# Reading substitutions in a minibinder for a GNAT acetyltransferase

The target is a bacterial acetyltransferase of the GNAT family.

Target sequence: MRQIEIVQAGIESLEMLMEWRMEVLRHVFVLPEDASIEELERANLRYYRQQIPQGGHVACFARVDGETVGCGGVCIYEEMPSPDNPNGRCAYLMNIYCREPYRHQGIGRVIVRWLVGQALDRGIKKIYLETTDSGRSLYKSVGFQEMKDMMHIVY

Starting minibinder: MSEEEEKRRKLLEYGERVKEHLIENYASGYPDDPLLYRLAREALEEAVDKVMADPKTNMYLSVYRFFKNYFMAALERFKRLKEEEEERRR

Folding the sequences together gives this model.
């Protein structure tokens, strides 16, 4: 049985967090190797420095045989309290990623379960994310359901 | 070739790679459908035109954002057309 270890990454791991965040962004946005994203990089650096120490972000790495092969994160923030979410706290999963040689081996599911667990341990029950076609079955297997009553504006 | 024409060409080239990525990620059940590819190309051209008309500091990320949104709208329309076609065959 393959051993997958999830390690929480705090602010002490900022350099590694930034390296992996930039890798994820370049992958997700299909960025050319020579594309500059310095402003986005600075924004993510500020985000980690601000949010991790005050509990507004929980990040992790996945390791297999001592090698870091994946990452994940959950953004924690507030909305107005309501009967549907009495404490107003929200958890939004982001930055879930596994390097190509390690995909389709259950690592993504382990990362997602760990992040959901982190949210639940903090009393947060409103947990959501954005997914692709290929990720949908994984998230359903963890317990996510479609959330169809949302709208956005494109500018 | 002018600087503007070269920039537009680079954005379209980037957009063609993004198109492949979006089809793989969001339209995996229709990988070679000619109508889907035509609608996706139209969405790409519209996104690049919008970015060229009001450019921002990072034009690649702007093209990605507009293109993904226009693509998802086109994909929804495409899926409805496929459903209507299936209903007519019954």
């Amino acid at each position: 049985m393959r051993q997958i270890e999830i390690v929480q990454a705090g602010i002490e791991s900022l350099e590694m967090l930034m390296e992996w965040r930039m890798e994820v962004l370049r992958h997700v946005f299909v960025l050319p190797e020579d594309a500059s994203i310095e402003e986005l990089e600075r924004a993510n650096l500020r985000y980690y420095r601000q949010q991790i120490p005050q509990g507004g972000h929980v990040a992790c790495f996945a390791r297999v045989d001592g090698e870091t092969v994946g990452c994940g994160g959950v953004c924690i923030y507030e909305e107005m309290p309501s009967p549907d979410n009495p404490n107003g706290r929200c958890a939004y999963l982001m930055n879930i990623y596994c390097r190509e040689p390690y995909r389709h081996q259950g690592i993504g599911r382990v990362i997602v379960r760990w992040l959901v667990g982190q949210a639940l341990d903090r009393g947060i029950k409103k947990i959501y994310l954005e997914t692709t076609d290929s990720g949908r079955s994984l998230y359903k297997s963890v317990g996510f359901q479609e959330m169809k009553d949302m709208m956005h504006i494109v500018y | 070739m002018s600087e503007e024409e070269e920039k537009r060409r680079k954005l379209l080239e980037y957009g063609e790679r993004v198109k492949e990525h979006l089809i793989e990620n969001y339209a995996s059940g229709y990988p070679d459908d000619p109508l889907l590819y035509r609608l996706a190309r139209e969405a790409l051209e519209e996104a690049v035109d919008k970015v060229m008309a009001d450019p921002k500091t990072n034009m690649y990320l702007s093209v990605y954002r507009f293109f993904k949104n226009y693509f998802m709208a086109a994909l929804e329309r495409f899926k409805r057309l496929k459903e209507e076609e299936e209903e007519r065959r019954r």

All structures and binding changes here come from a computational model that evaluates predicted interfaces, so none is a measurement.

## 1. N25R

What happens when the binder's Asn25, in helix 1, becomes arginine?

N25R is predicted to be beneficial. Asparagine rests against target Thr132 and forms a backbone-to-backbone hydrogen bond with Asp133. Arginine keeps both, adds hydrogen bonds to the backbone of target His27 and Val28, and lies against Val28. Its reach and hydrogen-bond donors probably explain the gain.

Elsewhere, binder Arg17 meets target Val30, while binder Tyr14 loses target Leu31 and binder His21 loses its bond to Val28. This variant becomes the template.

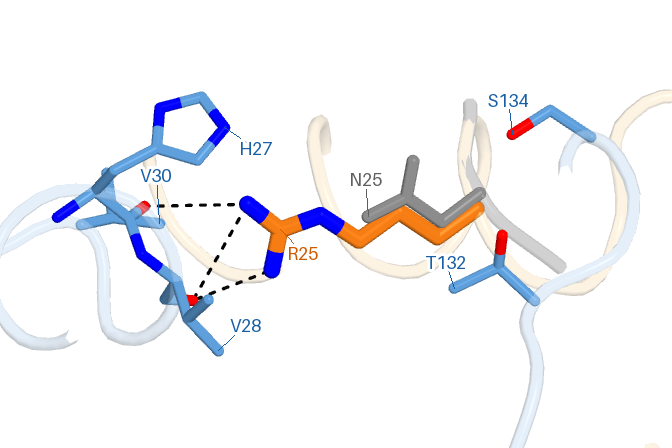
N25R near target His27, Val28 and Thr132, with the old side chain gray, the new one orange and target residues blue. In every panel, a dashed line is a polar contact in that particular model; a bond that most other predictions lack is treated as absent in the text.

## 2. R65P

How does proline fare in place of the binder's Arg65, in helix 3?

The substitution is predicted to be strongly deleterious, and the template stays. Arginine donates a hydrogen bond to the backbone of target Tyr155, whereas proline makes no lasting contact. Proline also lacks the amide hydrogen that a helix relies on, so it may distort this part of the binder.

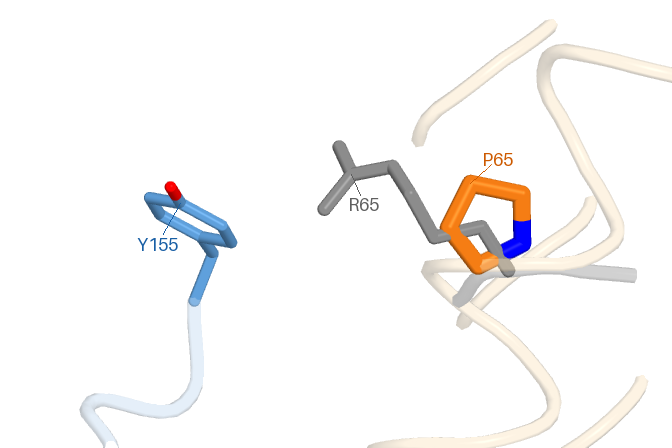
R65P beside target Tyr155.

## 3. H21K + R89G

What follows from lysine at binder position 21, in helix 1, and glycine at 89, at the end of helix 3?

Together they are predicted to be beneficial, and both enter the template. Lys21 lies against target Val30 as histidine does, and neither residue at 89 has a stable target contact. Binder Ser28 gains packing against target Asp133, while binder Arg17 loses Val30. These shifts do not clearly explain the gain or show which substitution provides it.

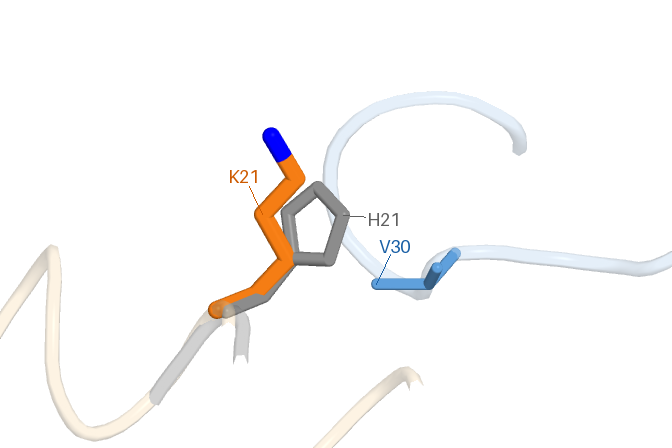
H21K beside target Val30.

## 4. N58H + L61V

What is the effect of histidine at binder loop position 58 with valine at 61, in helix 3?

The pair is predicted to be deleterious and is dropped. Asn58 hydrogen-bonds to the backbone of target Ser36, whereas histidine touches and hydrogen-bonds to Glu39. Leu61 sits against target Phe29 and Leu31, but the shorter valine meets only Leu40. Binder Tyr64 gains a bond to the backbone of target Val28, yet the new contacts apparently fail to replace the old.

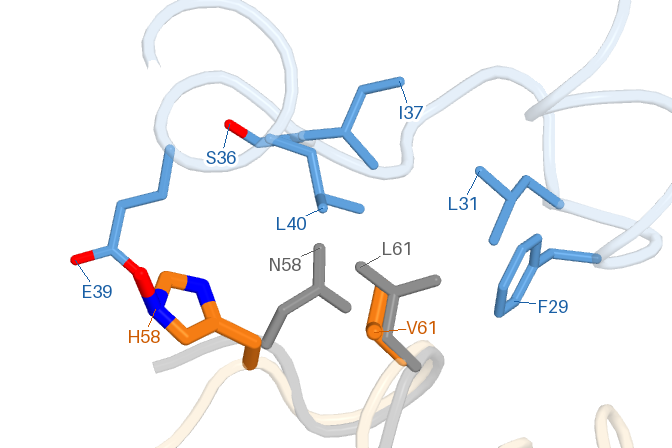
N58H and L61V among target Phe29, Leu31, Ser36, Glu39 and Leu40.

## 5. Y14L + R25K

How does the binder respond to leucine at 14 and lysine at 25, both in helix 1?

This variant is predicted to be strongly deleterious, so the template is retained. No reliable binding arrangement emerges, leaving the new contacts unknown. In the template, Tyr14 hydrogen-bonds to the backbone of target Phe29 and touches Pro32, while Arg25 bonds to the backbone of His27 and Val28. Leucine has no hydroxyl and lysine lacks arginine's branched array of donors, so either change could weaken an anchor.

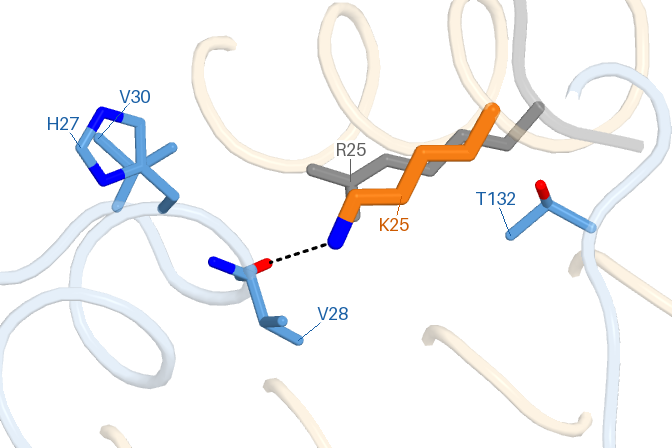
R25K near target His27, Val28 and Thr132.

## 6. E46R + Y64F

What comes of reversing the charge at binder position 46, in helix 2, and removing the hydroxyl at 64, in helix 3?

The combination is predicted to be beneficial and becomes the template. Neither residue at 46 has a persistent target contact. Tyr64 lies against target Phe29, and phenylalanine contacts both Phe29 and Val28. A wholly nonpolar ring may settle better on these hydrophobic side chains, although a contribution from Arg46 cannot be excluded.

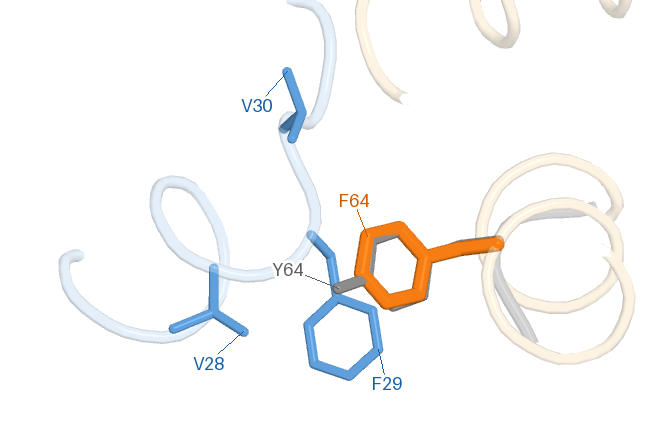
Y64F beside target Val28 and Phe29.

## 7. A27S + L61M

What do serine at binder loop position 27 and methionine at 61, in helix 3, do together?

They are predicted to be deleterious, and neither is kept. Serine preserves alanine's backbone hydrogen bond to target Asp133. Methionine holds leucine's contact with target Phe29 but gives up Leu31, perhaps because an unbranched chain fills the space differently. Binder Ser28 also stops packing against target Asp133, and binder Phe64 loses target Val28.

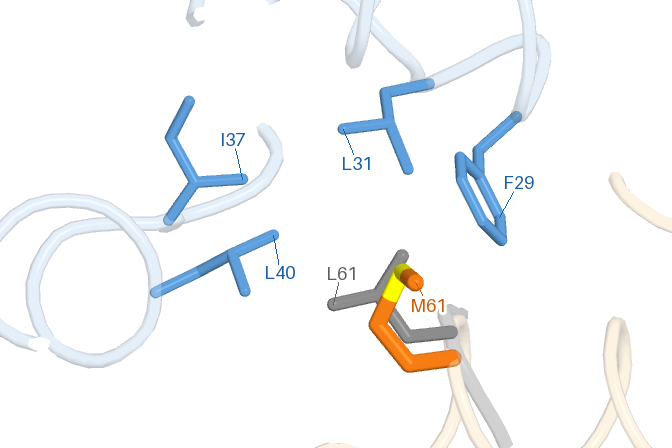
L61M near target Phe29 and Leu31.

## 8. V18F

What happens when the binder's Val18, in helix 1, becomes phenylalanine?

A strongly deleterious effect is predicted, leaving the template unchanged. Valine fits against target Val30, whereas phenylalanine only grazes Val28 and Phe29. Binder Tyr14 gains target Leu31, but binder Ser28 and Phe64 lose their packing against target Asp133 and Val28, respectively. The ring is probably too bulky here and shifts the surrounding interface.

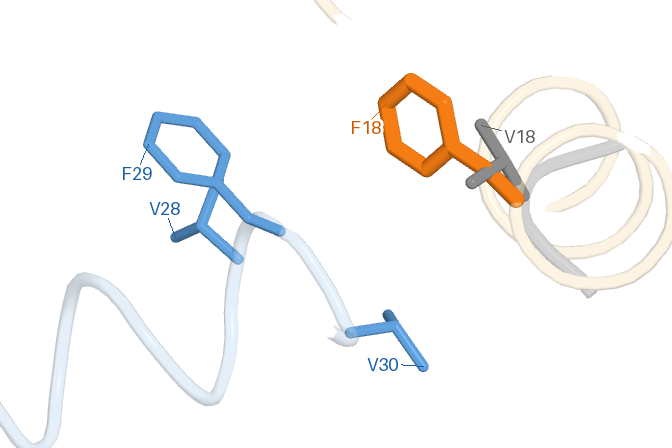
V18F near target Val28, Phe29 and Val30.

## 9. V18L + F64Y

How does leucine at binder position 18, in helix 1, combine with tyrosine at 64, in helix 3?

The pair is predicted to be strongly deleterious and is discarded. Leucine exchanges valine's packing against target Val30 for glancing contact with Phe29 and Val30. Tyrosine keeps target Phe29 but loses Val28. Binder Leu61 also loses Phe29, and binder Arg65 its bond to target Tyr155. The result fits a size limit at 18, though tyrosine may share the cost.

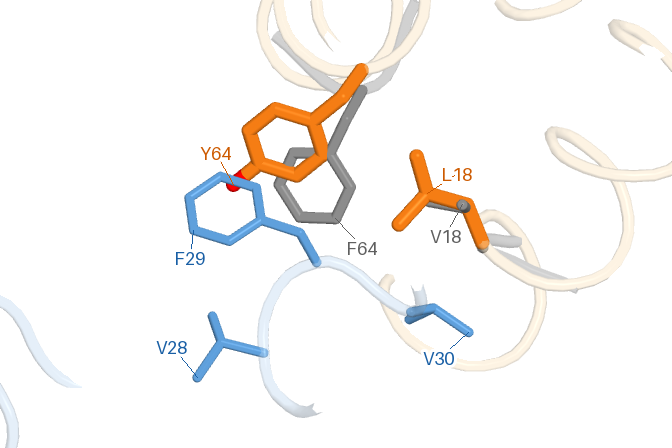
V18L and F64Y around target Val28, Phe29 and Val30.

## 10. L61A + R65Y

What follows from alanine at 61 and tyrosine at 65, a turn apart in the binder's helix 3?

These substitutions are predicted to be deleterious, so the template stands. Alanine makes no sustained contact, abandoning leucine's hold on target Phe29 and Leu31. Tyrosine leans on target Val154 but lacks arginine's hydrogen bond to the Tyr155 backbone. That new packing seems too little to offset the losses.

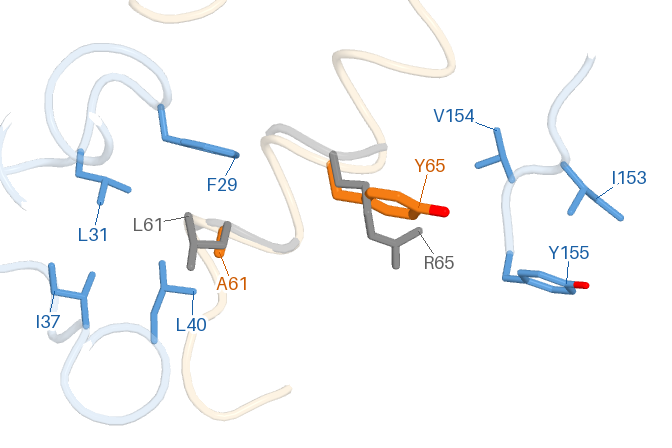
L61A and R65Y near target Phe29, Leu31, Val154 and Tyr155.

## 11. R65A + F66L

What is the effect of alanine at 65 and leucine at 66, neighbors in the binder's helix 3?

The prediction is deleterious, and the variant is set aside. Alanine loses arginine's bond to the backbone of target Tyr155 with nothing in its place. Phe66 rests against Tyr155, which leucine only brushes. Both changes loosen contact with the target's last residue, so their effects cannot be separated.

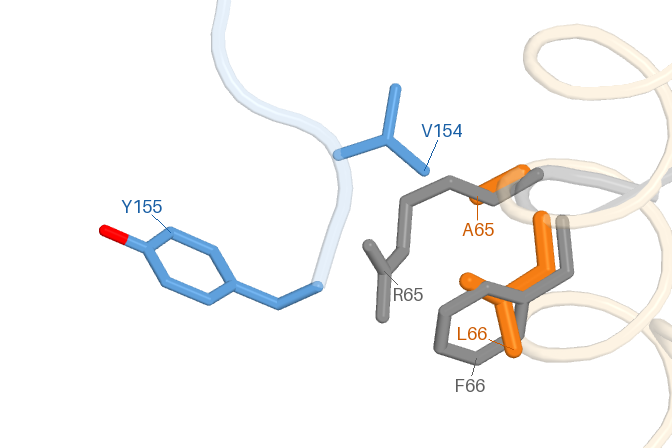
R65A and F66L beside target Val154 and Tyr155.

## 12. K50E

How does the binder respond when Lys50, in helix 2, becomes glutamate?

K50E is predicted to be neutral and is not adopted. Lysine only skims target Tyr155, and glutamate makes no regular contact. A position so peripheral apparently tolerates either charge.

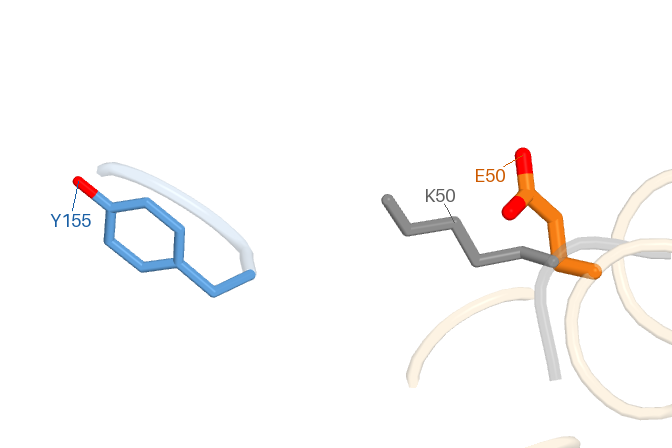
K50E near target Tyr155.

## 13. Y60F + F64Y

What happens when tyrosine and phenylalanine trade places at 60 and 64 in the binder's helix 3?

The swap is predicted to be deleterious, and the template remains. Phe60 keeps tyrosine's contacts with target Pro32 and Ala35. Tyr64 retains target Phe29 but again lacks phenylalanine's contact with Val28. This suggests position 64 as the source of the penalty, without isolating it.

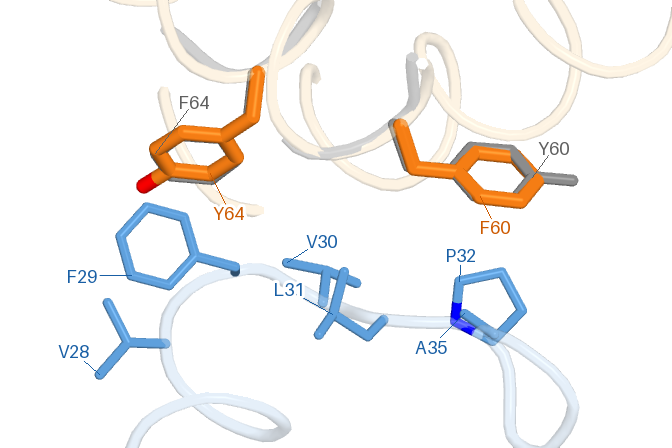
Y60F and F64Y near target Val28, Phe29, Pro32 and Ala35.

## 14. K21D + F66M

What comes of aspartate at binder position 21, in helix 1, with methionine at 66, in helix 3?

Together they are predicted to be strongly deleterious, and both are dropped. Aspartate still touches target Val30, as lysine does, but methionine scarcely reaches Tyr155, where phenylalanine packs. Binder Ser28 also loses its hydrogen bonds and packing with target Asp133. Loosening these separate patches may explain the large penalty.

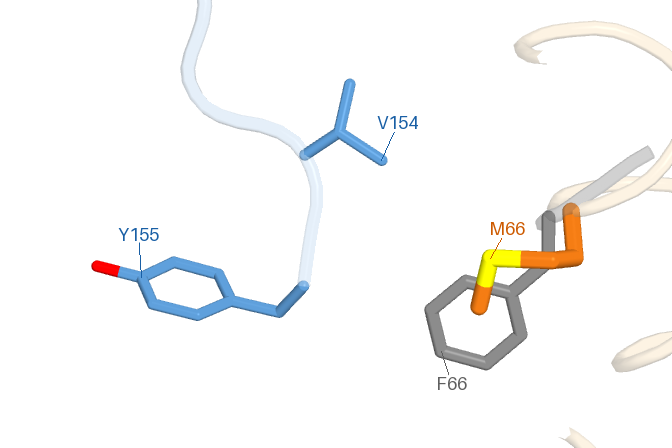
F66M beside target Val154 and Tyr155.

## 15. T57K + F64V

How does lysine at binder loop position 57 fare alongside valine at 64, in helix 3?

A strongly deleterious change is predicted, so the template is kept. Threonine touches target Glu39, and lysine forms a salt bridge with it. Valine keeps phenylalanine's contact with target Phe29 but misses Val28. Binder Leu61 loses Phe29 and gains Leu40, while binder Tyr14 gains target Leu31. An exposed salt bridge probably cannot compensate for disturbed hydrophobic packing.

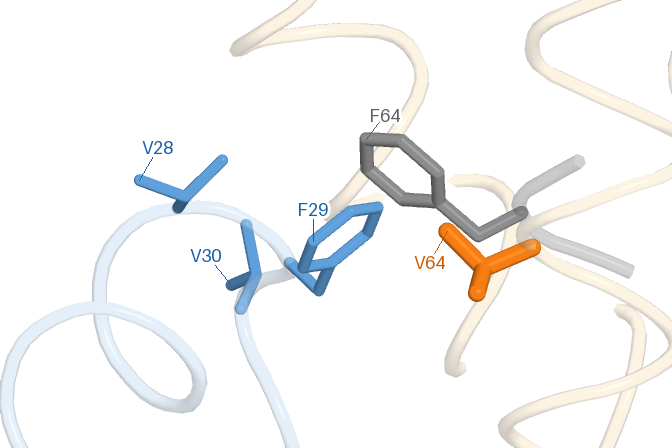
F64V near target Val28 and Phe29.

## 16. R25F + N69D

What do phenylalanine at binder position 25, in helix 1, and aspartate at 69, in helix 3, do together?

They are predicted to be strongly deleterious and are not carried forward. Phe25 keeps target Thr132 and the backbone bond with Asp133, but loses arginine's hold on His27 and Val28, as its ring cannot donate those hydrogen bonds. Asp69 touches target Val154, as asparagine does. Binder Ser28 loses packing against Asp133, and binder Arg65 its bond to target Tyr155. The missing bonds plausibly matter, though the new charge may too.

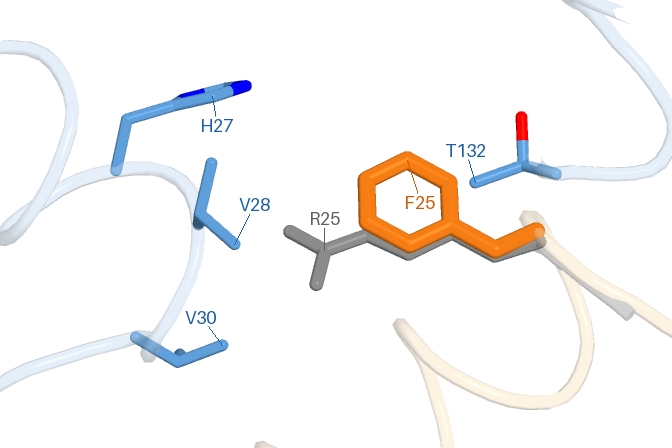
R25F near target His27, Val28 and Thr132.

## 17. Y60L

What follows when the binder's Tyr60, in helix 3, becomes leucine?

The effect is predicted to be neutral, and the template keeps tyrosine. Tyrosine covers target Pro32 and Ala35, while leucine contacts only Pro32. Nonpolar contact with the proline seems sufficient, with little need for the ring or its hydroxyl.

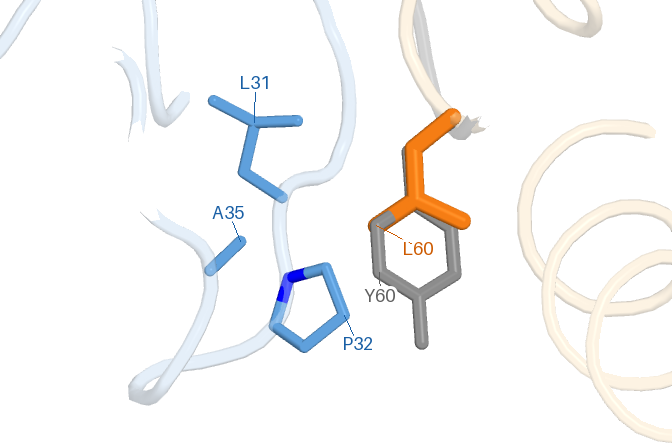
Y60L beside target Pro32 and Ala35.

## 18. S28D + L61F

What is the effect of aspartate at binder loop position 28 with phenylalanine at 61, in helix 3?

This pair is predicted to be deleterious and is left out. Serine touches and hydrogen-bonds to target Asp133, whereas aspartate only grazes Ser134, possibly because the like charges repel. Binder Ala27 also loses its bond to Asp133, although binder Lys79 gains a salt bridge there. Phe61 keeps target Phe29 and Leu31 and adds Ile37 and Leu40, so any benefit of the ring may be masked.

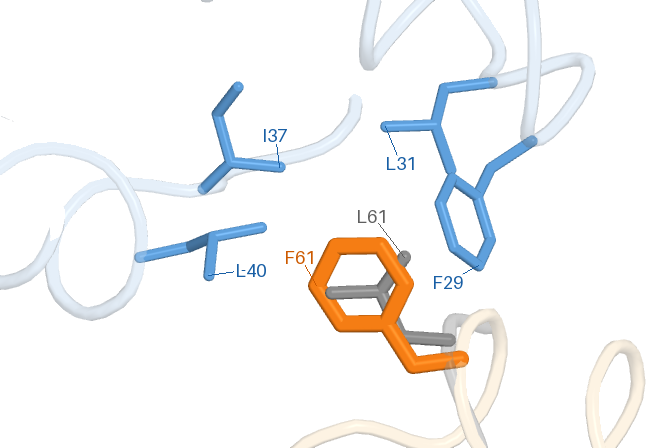
L61F among target Phe29, Leu31, Ile37 and Leu40.

## What this target wants from a binder

The best design comes from variant 6 and carries H21K + N25R + E46R + Y64F + R89G. Its interface is modelled with confidence, and it is predicted to bind far better than the start.

Final minibinder: MSEEEEKRRKLLEYGERVKEKLIERYASGYPDDPLLYRLAREALERAVDKVMADPKTNMYLSVFRFFKNYFMAALERFKRLKEEEEERGR

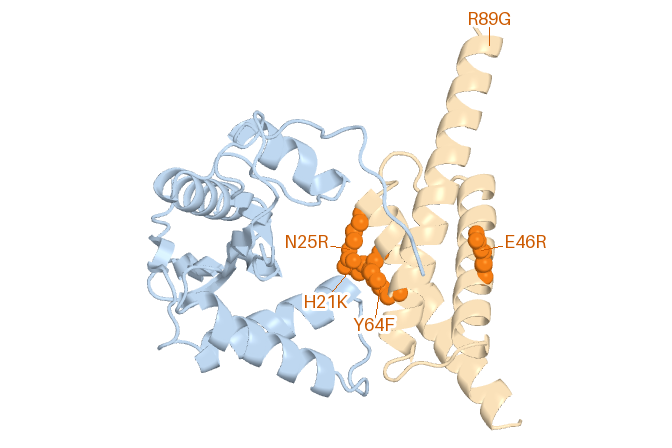
The final complex, with the target pale blue, the binder pale orange and side chains that differ from the start as orange spheres.

The predictions favor closely fitted nonpolar side chains against the target stretch from Val28 to Pro32: binder Val18 on Val30, Leu61 on Phe29 and Leu31, and Phe64 on Val28 and Phe29. They also favor donors that reach this stretch's backbone, most clearly binder Arg25, accompanied by Tyr14 and Arg17.

Target Asp133 appears best served by the binder backbone at 25, 27 and 28 and by the small, uncharged Ser28. At target Tyr155, the favored partners are a long donor, Arg65, and an aromatic ring, Phe66. Binder Asn58, Lys68 and Asn69 add contacts with target Ser36, Glu130 and Val154, respectively, though their individual worth is untested. Position 50 tolerates a charge reversal, and 60 accepts leucine.

The clearest things to avoid are a bulky ring at 18 and proline at 65. Paired substitutions also argue, less directly, against smaller residues at 61 or 64, tyrosine at 64, an acid facing target Asp133, and giving up Arg25, Arg65 or Phe66.